Client: Which surface does the binder cover? The target is an acyl-CoA thioesterase from an unclassified Bradyrhizobium, and the binder is an 87-residue minibinder.

Target: MQSGSSSNPISSRFRIPFRDVDMHGHVHNGAYLSYIETAINDFLRHSGLEGHFVPGAEGRSYHVKKTELTYESPLGFDEAVVARVRVGRIGNSSLTFEGSIERESDNAVSVLGTVIWVCVDTKTRTATSIPSSTRQAISAALNMNS

Starting binder: QRDGDLDVDARILKNGLIVVIIENTDPAHPFTDEYFFSPDEGRVTMEGEDDGNSPGEVTFVFDKKTRTLDVTILSRGREYDFTFDLQ

Computed backbone of the complex, before any changes:
């Protein structure tokens, strides 16, 4: 169980839509990955990093290699939630995001998620190094967030 | 700090996050990994692929009172340990 995830900046804020809720009133577990992936994209947009991740930029594309979700407590229809995302690791060819989905009313963590992207050379379709320009841009964005 | 082929640096960023940079200087398997986490997390473990392009596992333990960071790296079957005093 991770502590301190609430210190990350908010990437997304929304209310649980009806279509994500099962007959028992709880968000179906597959929906949480979509929430985290949306939060990652919002993080990239808010950080000015979108251009680095356009498919084909610098001959690279990024693909999901692994996702891991830990379900702590359920959410229900129309609950207000915040999603928080941080880059947790910049590896040689992989990029790891750490995220949380939290109920806004009491700050309870509902889901913790880890998403790993792999950088792939678009011509050879094999894993390749994250460009130094991208690495530097991510590091600068993290240093500037307050 | 260096031990064998690994060169490890750590600092606190202006936004309060801790960054740890791990470089492998072995020219046959060079890599640079950067890890970011909050001092409030206490203990953080992250798994890599242990494929020559990353360590297999890293663990960070930060004590906010003493402001010391302990870094444990498992890479290519060997364990490395570093301690930093962070301002």
């Amino acid at each position: 169980m991770q502590s301190g995830s609430s210190s990350n900046p908010i990437s997304s804020r929304f209310r649980i839509p009806f279509r994500d809720v099962d007959m028992h009133g709880h968000v179906h577990n597959g929906a949480y990955l979509s929430y985290i992936e949306t939060a990652i994209n919002d993080f990239l947009r808010h950080s000015g990093l979108e251009g680095h991740f356009v498919p084909g930029a610098e001959g690279r594309s990024y693909h999901v290699k692994k996702t891991e979700l830990t379900y702590e407590s359920p959410l229900g229809f129309d609950e207000a939630v915040v999603a928080r995302v941080r880059v947790g690791r910049i590896g040689n060819s992989s990029l790891t995001f750490e995220g949380s989905i939290e109920r806004e009313s009491d700050n309870a963590v509902s889901v913790l998620g880890t998403v790993i992207w792999v950088c792939v050379d678009t011509k050879t379709r094999t894993a390749t190094s994250i460009p130094s320009s991208t690495r530097q841009a991510i590091s600068a964005a993290l240093n500037m967030n307050s | 700090q260096r031990d064998g082929d690994l060169d490890v640096d750590a600092r606190i960023l202006k936004n309060g996050l801790i960054v740890v940079i791990i470089e492998n200087t072995d020219p046959a398997h060079p890599f640079t990994d950067e890890y970011f986490f909050s001092p409030d997390e206490g203990r953080v473990t992250m798994e890599g692929e242990d494929d020559g392009n990353s360590p297999g596992e890293v663990t960070f333990v930060f004590d906010k009172k003493t402001r010391t960071l302990d870094v444990t790296i498992l890479s290519r079957g060997r364990e490395y340990d570093f301690t930093f005093d962070l301002q």

Consultant: Mainly the target's strand from R86 to I90, the loop after it, and a helix bearing R135, S139 and L142. The binder's fourth strand, T32 to F36, lies alongside that target strand, joined by backbone hydrogen bonds. Every structure and change in binding here is computed, with nothing measured.

Client: What does D33K+F36M do to the starting design?

Consultant: It ranks far worse. Binder D33 originally forms a salt bridge with target R89, while F36 nestles against target V87, I90 and L142. Lysine beside arginine could repel, and methionine lacks the broad ring, but the variant has no reliable pose to test either idea.

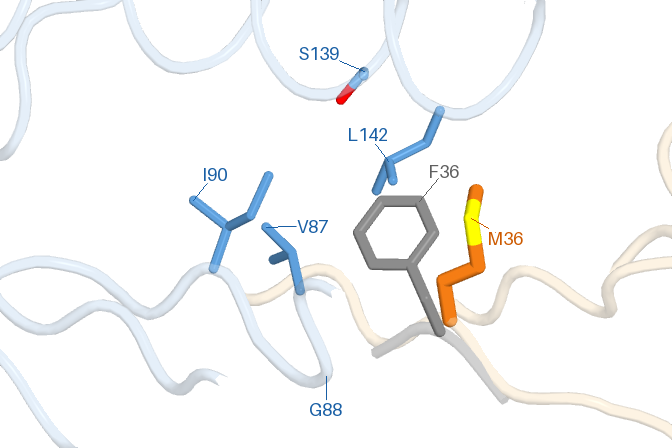
F36M overlaid on the earlier pose near target V87, I90 and L142, with the old side chain gray, the new one orange and target residues blue. The close-ups each come from a single predicted structure, whose polar contacts are dashed; only those that persist from model to model count as bonds in the text.

Client: And D33S+F36N, at the same positions?

Consultant: Predicted binding is reduced. Binder S33 loses the bridge to target R89. N36 keeps the backbone pairing with target G88 and still meets L142, but gives up the packing against V87 and I90. A polar amide probably suits that greasy patch poorly, though either substitution could contribute.

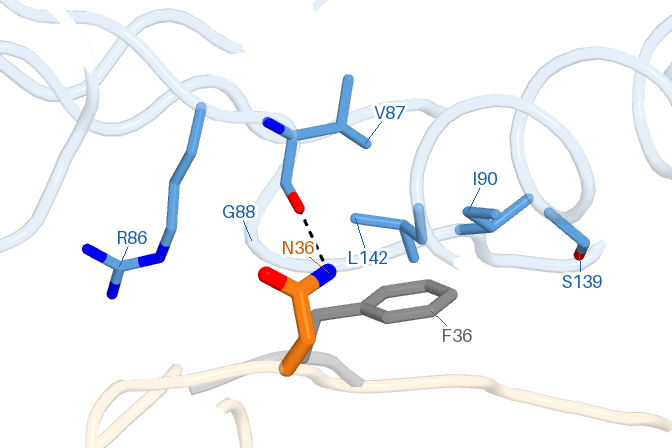
F36N beside target V87, G88, I90 and L142.

Client: How does K14Q+M46R fare?

Consultant: It ranks about the same. Binder Q14 loses a backbone hydrogen bond to target N143. R46 trades methionine's contact with target G88 for a salt bridge to E98, but sits near the positive R86, so gain and cost may cancel.

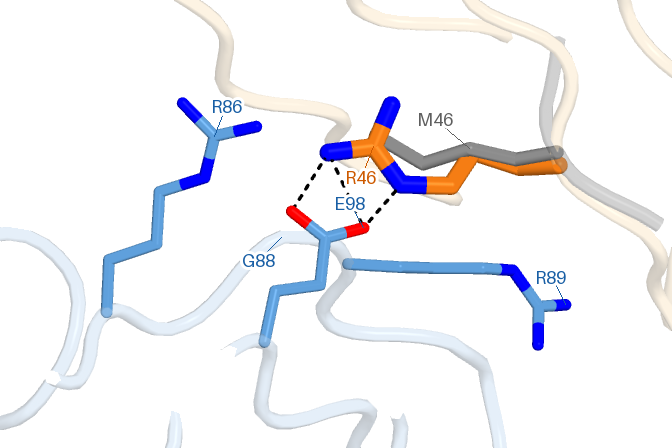
M46R among target R86, G88, R89 and E98.

Client: What about E34S+F37L?

Consultant: Predicted binding is unchanged. Serine at binder position 34 drops the side-chain links to target R135 and S139 but retains the backbone pairing with I90, perhaps the more important part. Binder residue 37 only grazes target R86 either way.

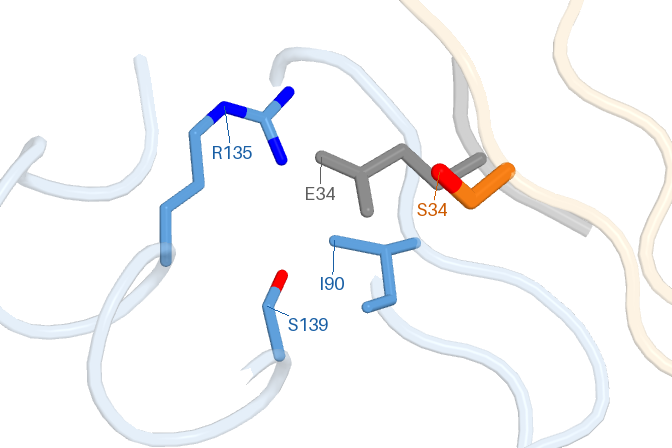
E34S near target I90, R135 and S139.

Client: Suppose the binder takes N15L+L17W.

Consultant: It is far less likely to bind, by the model. Binder L15 rests against target N143 but cannot make asparagine's hydrogen bond to the L142 backbone. W17 meets target R86 as leucine does. The missing bond or tryptophan's bulk may be responsible, but the contacts hardly explain so large a drop.

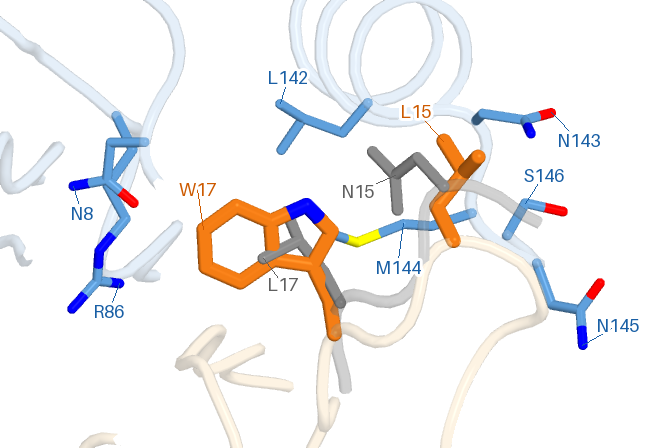
N15L+L17W with target R86, L142 and N143.

Client: Does Y35T+N53D change anything?

Consultant: The ranking holds level. Binder Y35 lies against target R89 and hydrogen-bonds to it, whereas the shorter threonine only brushes it. Loop residue D53 scarcely reaches target N92. The tyrosine seems dispensable here, possibly because binder D33 also engages R89.

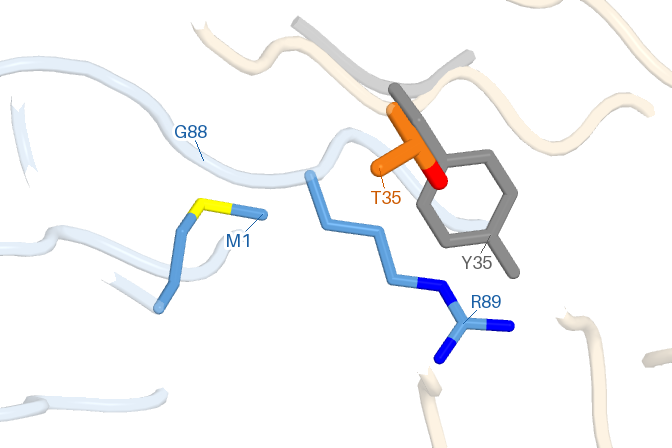
Y35T beside target G88 and R89.

Client: And T68E+S75F?

Consultant: There is no real change in predicted binding. Both sit on the binder's seventh strand and make no lasting contact with the target before or after.

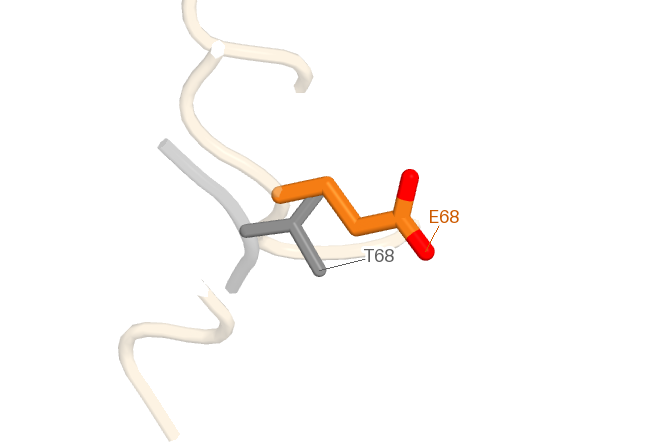
T68E, with no target residue close enough to draw.

Client: Where does L17D+F36T land?

Consultant: It ranks worse. Binder D17 loses leucine's contact with target R86 and forms no salt bridge in its place. T36 preserves the backbone hydrogen bonds but no longer packs against target V87, I90 and L142. That suggests strand pairing cannot make up for lost hydrophobic contact.

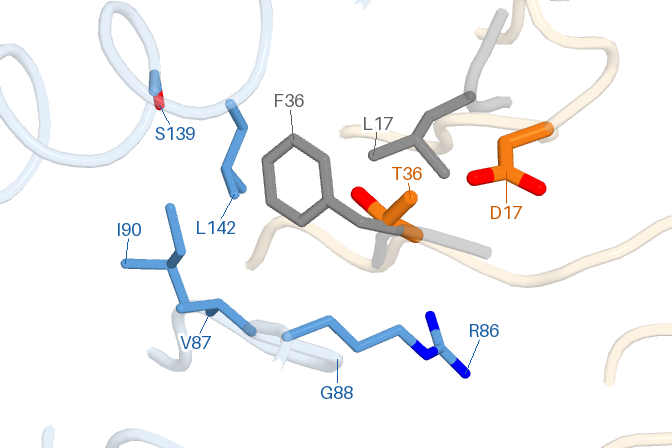
L17D+F36T with target R86, V87, I90 and L142.

Client: What comes of E41D+N53L?

Consultant: Predicted binding stays where it is. The shorter acid at binder loop position 41 still forms a salt bridge with target R86, and L53 makes only glancing contact with target N92.

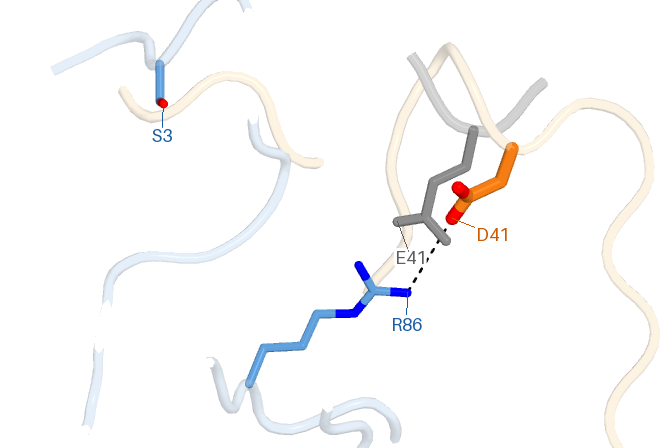
E41D near target S3 and R86.

Client: How about L17N+T32S?

Consultant: That ranks alongside the current lead, still the starting design. Binder N17 lets go of target R86, and S32 loses the backbone hydrogen bond to R135, while binder E47 gains a bridge to target K66. Since leucine's contact can go here, F36T becomes the likelier cause of the loss with L17D+F36T.

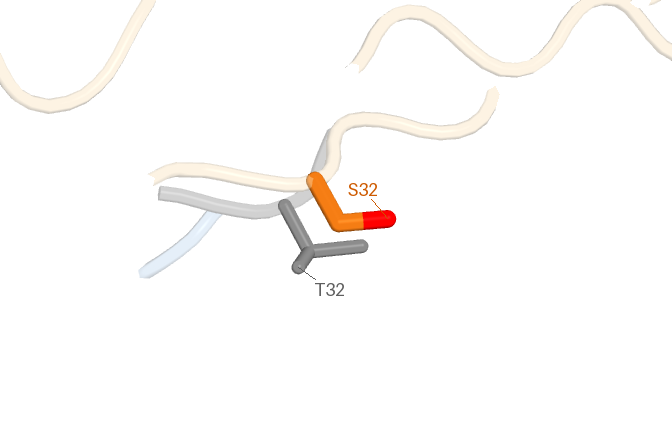
T32S, with no target residue within drawing range.

Client: What is the outcome for K14M+E41H?

Consultant: The pair is predicted to weaken binding. Binder M14 loses the backbone hydrogen bond to target N143, and H41 gives up the salt bridge with R86. The variant carrying K14Q loses that same hydrogen bond without penalty, so I lean toward position 41 as the cause.

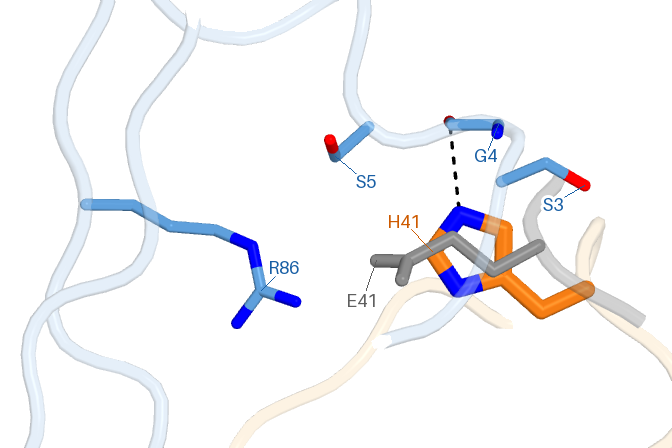
E41H near target S5 and R86.

Client: And F37Y+E41Y?

Consultant: It ranks about level. Binder Y37 stays clear of the target. Y41 also gives up the salt bridge, but lies against target R86 and hydrogen-bonds to N8. Charge is apparently optional here if the side chain engages R86 another way, which histidine does not.

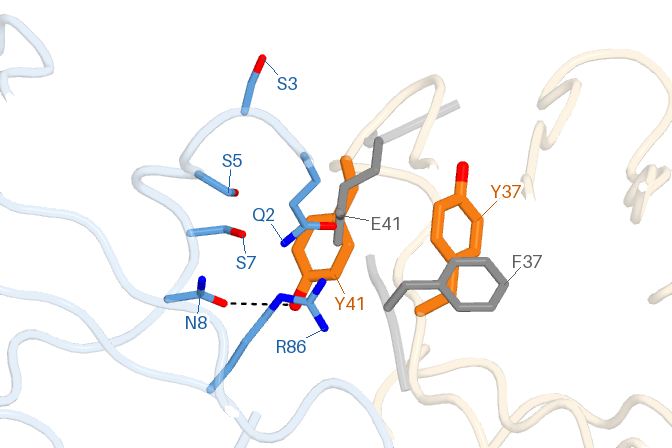
F37Y+E41Y with target S7, N8 and R86.

Client: What happens with E34D+D50F?

Consultant: Predicted binding is improved, and this becomes the current lead. Binder D34 keeps its links to target I90 and R135, losing the one to S139. In a binder loop, D50 has no stable partner, whereas F50 settles against target K65, K66 and I116. Lysine stems and isoleucine offer a ring plenty of hydrocarbon. Neighboring binder D51 also gains hydrogen bonds to target S93 and S94. I suspect this loop brings the gain, though neither substitution appears alone.

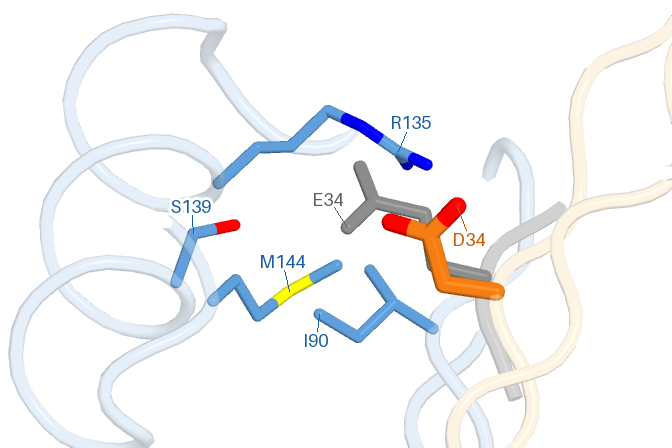
E34D near target I90, R135 and S139.

Client: On that lead, what does L13M+D33N do?

Consultant: It makes no appreciable difference to the ranking. Binder M13, on the second strand, presses more closely against target L142, N143 and M144. N33 replaces the salt bridge to target R89 with a hydrogen bond and packing, so a neutral polar partner seems acceptable here.

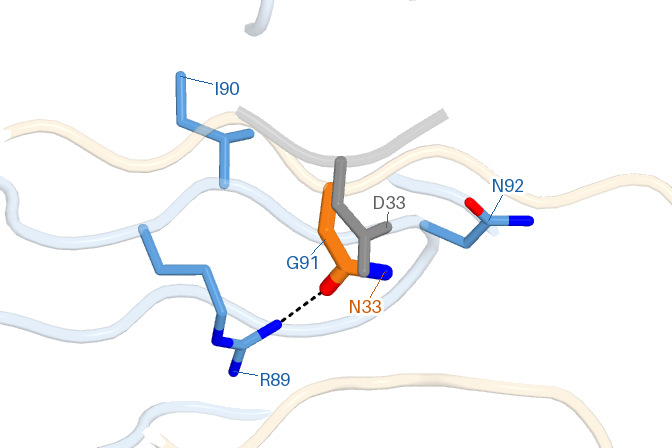
D33N beside target R89, I90, G91 and N92.

Client: And F37Y+D51S?

Consultant: Predicted binding falls sharply. In the current lead, binder D51 bridges to target R89 and hydrogen-bonds along the N92 to S94 stretch. The shorter, uncharged serine holds none of this, and the pose shifts. Y37 is again out of contact, and its being tolerated earlier points to D51S.

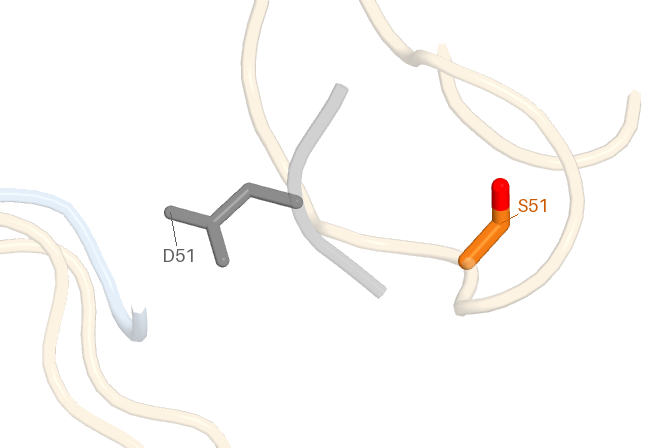
D51S with the old binder overlaid on the new pose and no target residue near enough to draw.

Client: How does V19Y+F36V turn out?

Consultant: It ranks far below the current lead. Binder Y19 newly reaches target S139 and L142 from the third strand. V36 still meets target V87 and G88 but loses I90 and L142. The pose moves, and binder D51 loses its bonds to target S93. Valine may be too small for this patch, though the added tyrosine could also displace the binder.

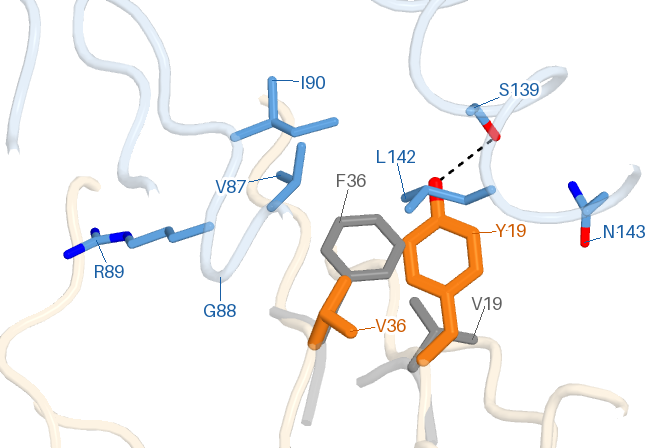
V19Y+F36V with target V87, I90, S139 and L142.

Client: What about G48N+K65A, meaning the binder's own K65?

Consultant: This is more likely to bind, by the model, and takes over as the current lead. On the binder's fifth strand, G48 only skims target R89, while asparagine supplies a side chain to lie against it. Binder E49 gains a salt bridge to target K66. Binder position 65 has no persistent contact either way, so N48 is the more visible explanation, although removing a positive charge might also help against this basic surface.

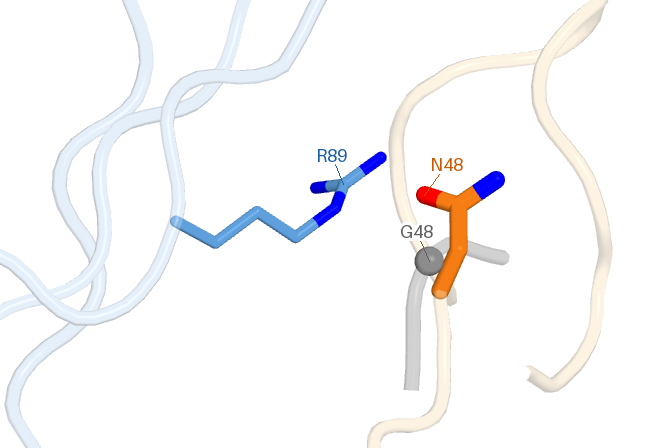
G48N beside target R89.

Client: Building on that, how does H29N+E47R do?

Consultant: Predicted binding is essentially the same. Neither binder position, 29 in a loop or 47 on the fifth strand, holds a contact with the target before or after, which may be why even a charge reversal is tolerated.

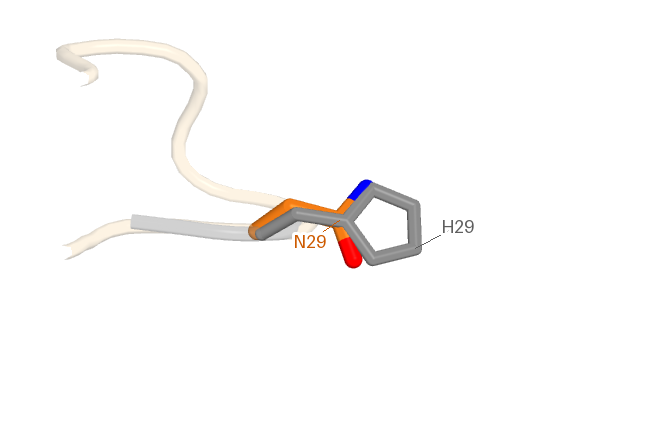
H29N, with no target residue nearby to show.

Client: And G52P+T68V?

Consultant: They are predicted to weaken binding greatly. Neither binder position contacts the target steadily, yet binder N48 loses target R89, E49 loses K66, and F50 loses K65. Proline restricts the backbone where glycine is permissive, so it plausibly distorts this loop. Position 68 accepts glutamate earlier, which also casts suspicion on G52P without proving it.

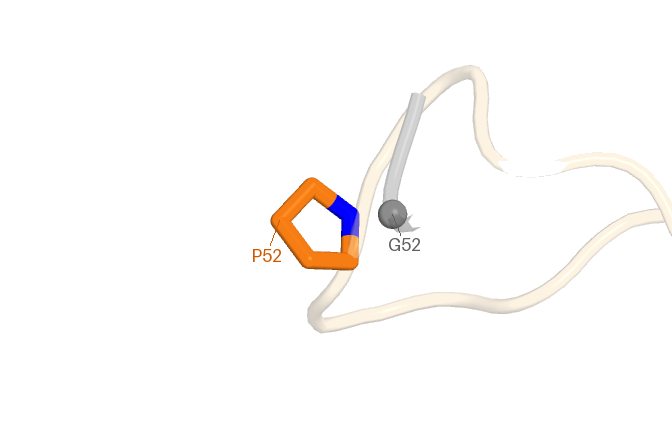
G52P, with no target residue close enough to appear.

Client: Which design comes out best overall?

Consultant: The one carrying E34D+D50F from step 13 and G48N+K65A from step 17. It ranks far better than the start, and its predicted interface is confident.

Final binder: QRDGDLDVDARILKNGLIVVIIENTDPAHPFTDDYFFSPDEGRVTMENEFDGNSPGEVTFVFDKATRTLDVTILSRGREYDFTFDLQ

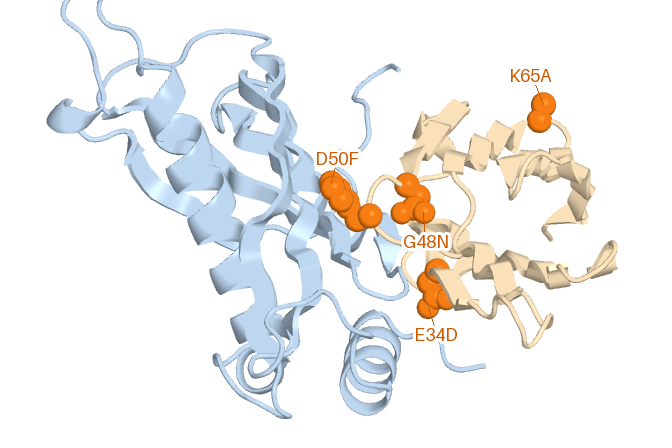
The final complex, with the target pale blue, the binder pale orange and side chains that differ from the start as orange spheres.

Client: So what does this target want from a binder?

Consultant: The predictions favor a strand paired with target G88 and I90 through the backbones of binder residues 36 and 34. Position 36 appears to need a large hydrophobic ring covering target V87, I90 and L142. Every variant replacing F36 ranks lower, although each carries a second substitution.

They also favor a second foothold around the binder's loop: an amide at 48 against target R89, an acid at 49 for K66, an aromatic at 50 against K65, K66 and I116, and aspartate at 51 for R89, S93 and S94. Glycine at 52 seems to preserve that arrangement.

Elsewhere there is more latitude. Binder position 33 accepts aspartate or asparagine facing target R89, and 41 accepts an acid or tyrosine facing R86. The side chains at 34 and 35 can be shortened.

On these predictions, avoid small, polar or flexible replacements for binder F36, serine at 51 and proline at 52. Be wary too of lysine at 33, histidine at 41 and the combination N15L+L17W, bearing in mind that none is assessed alone.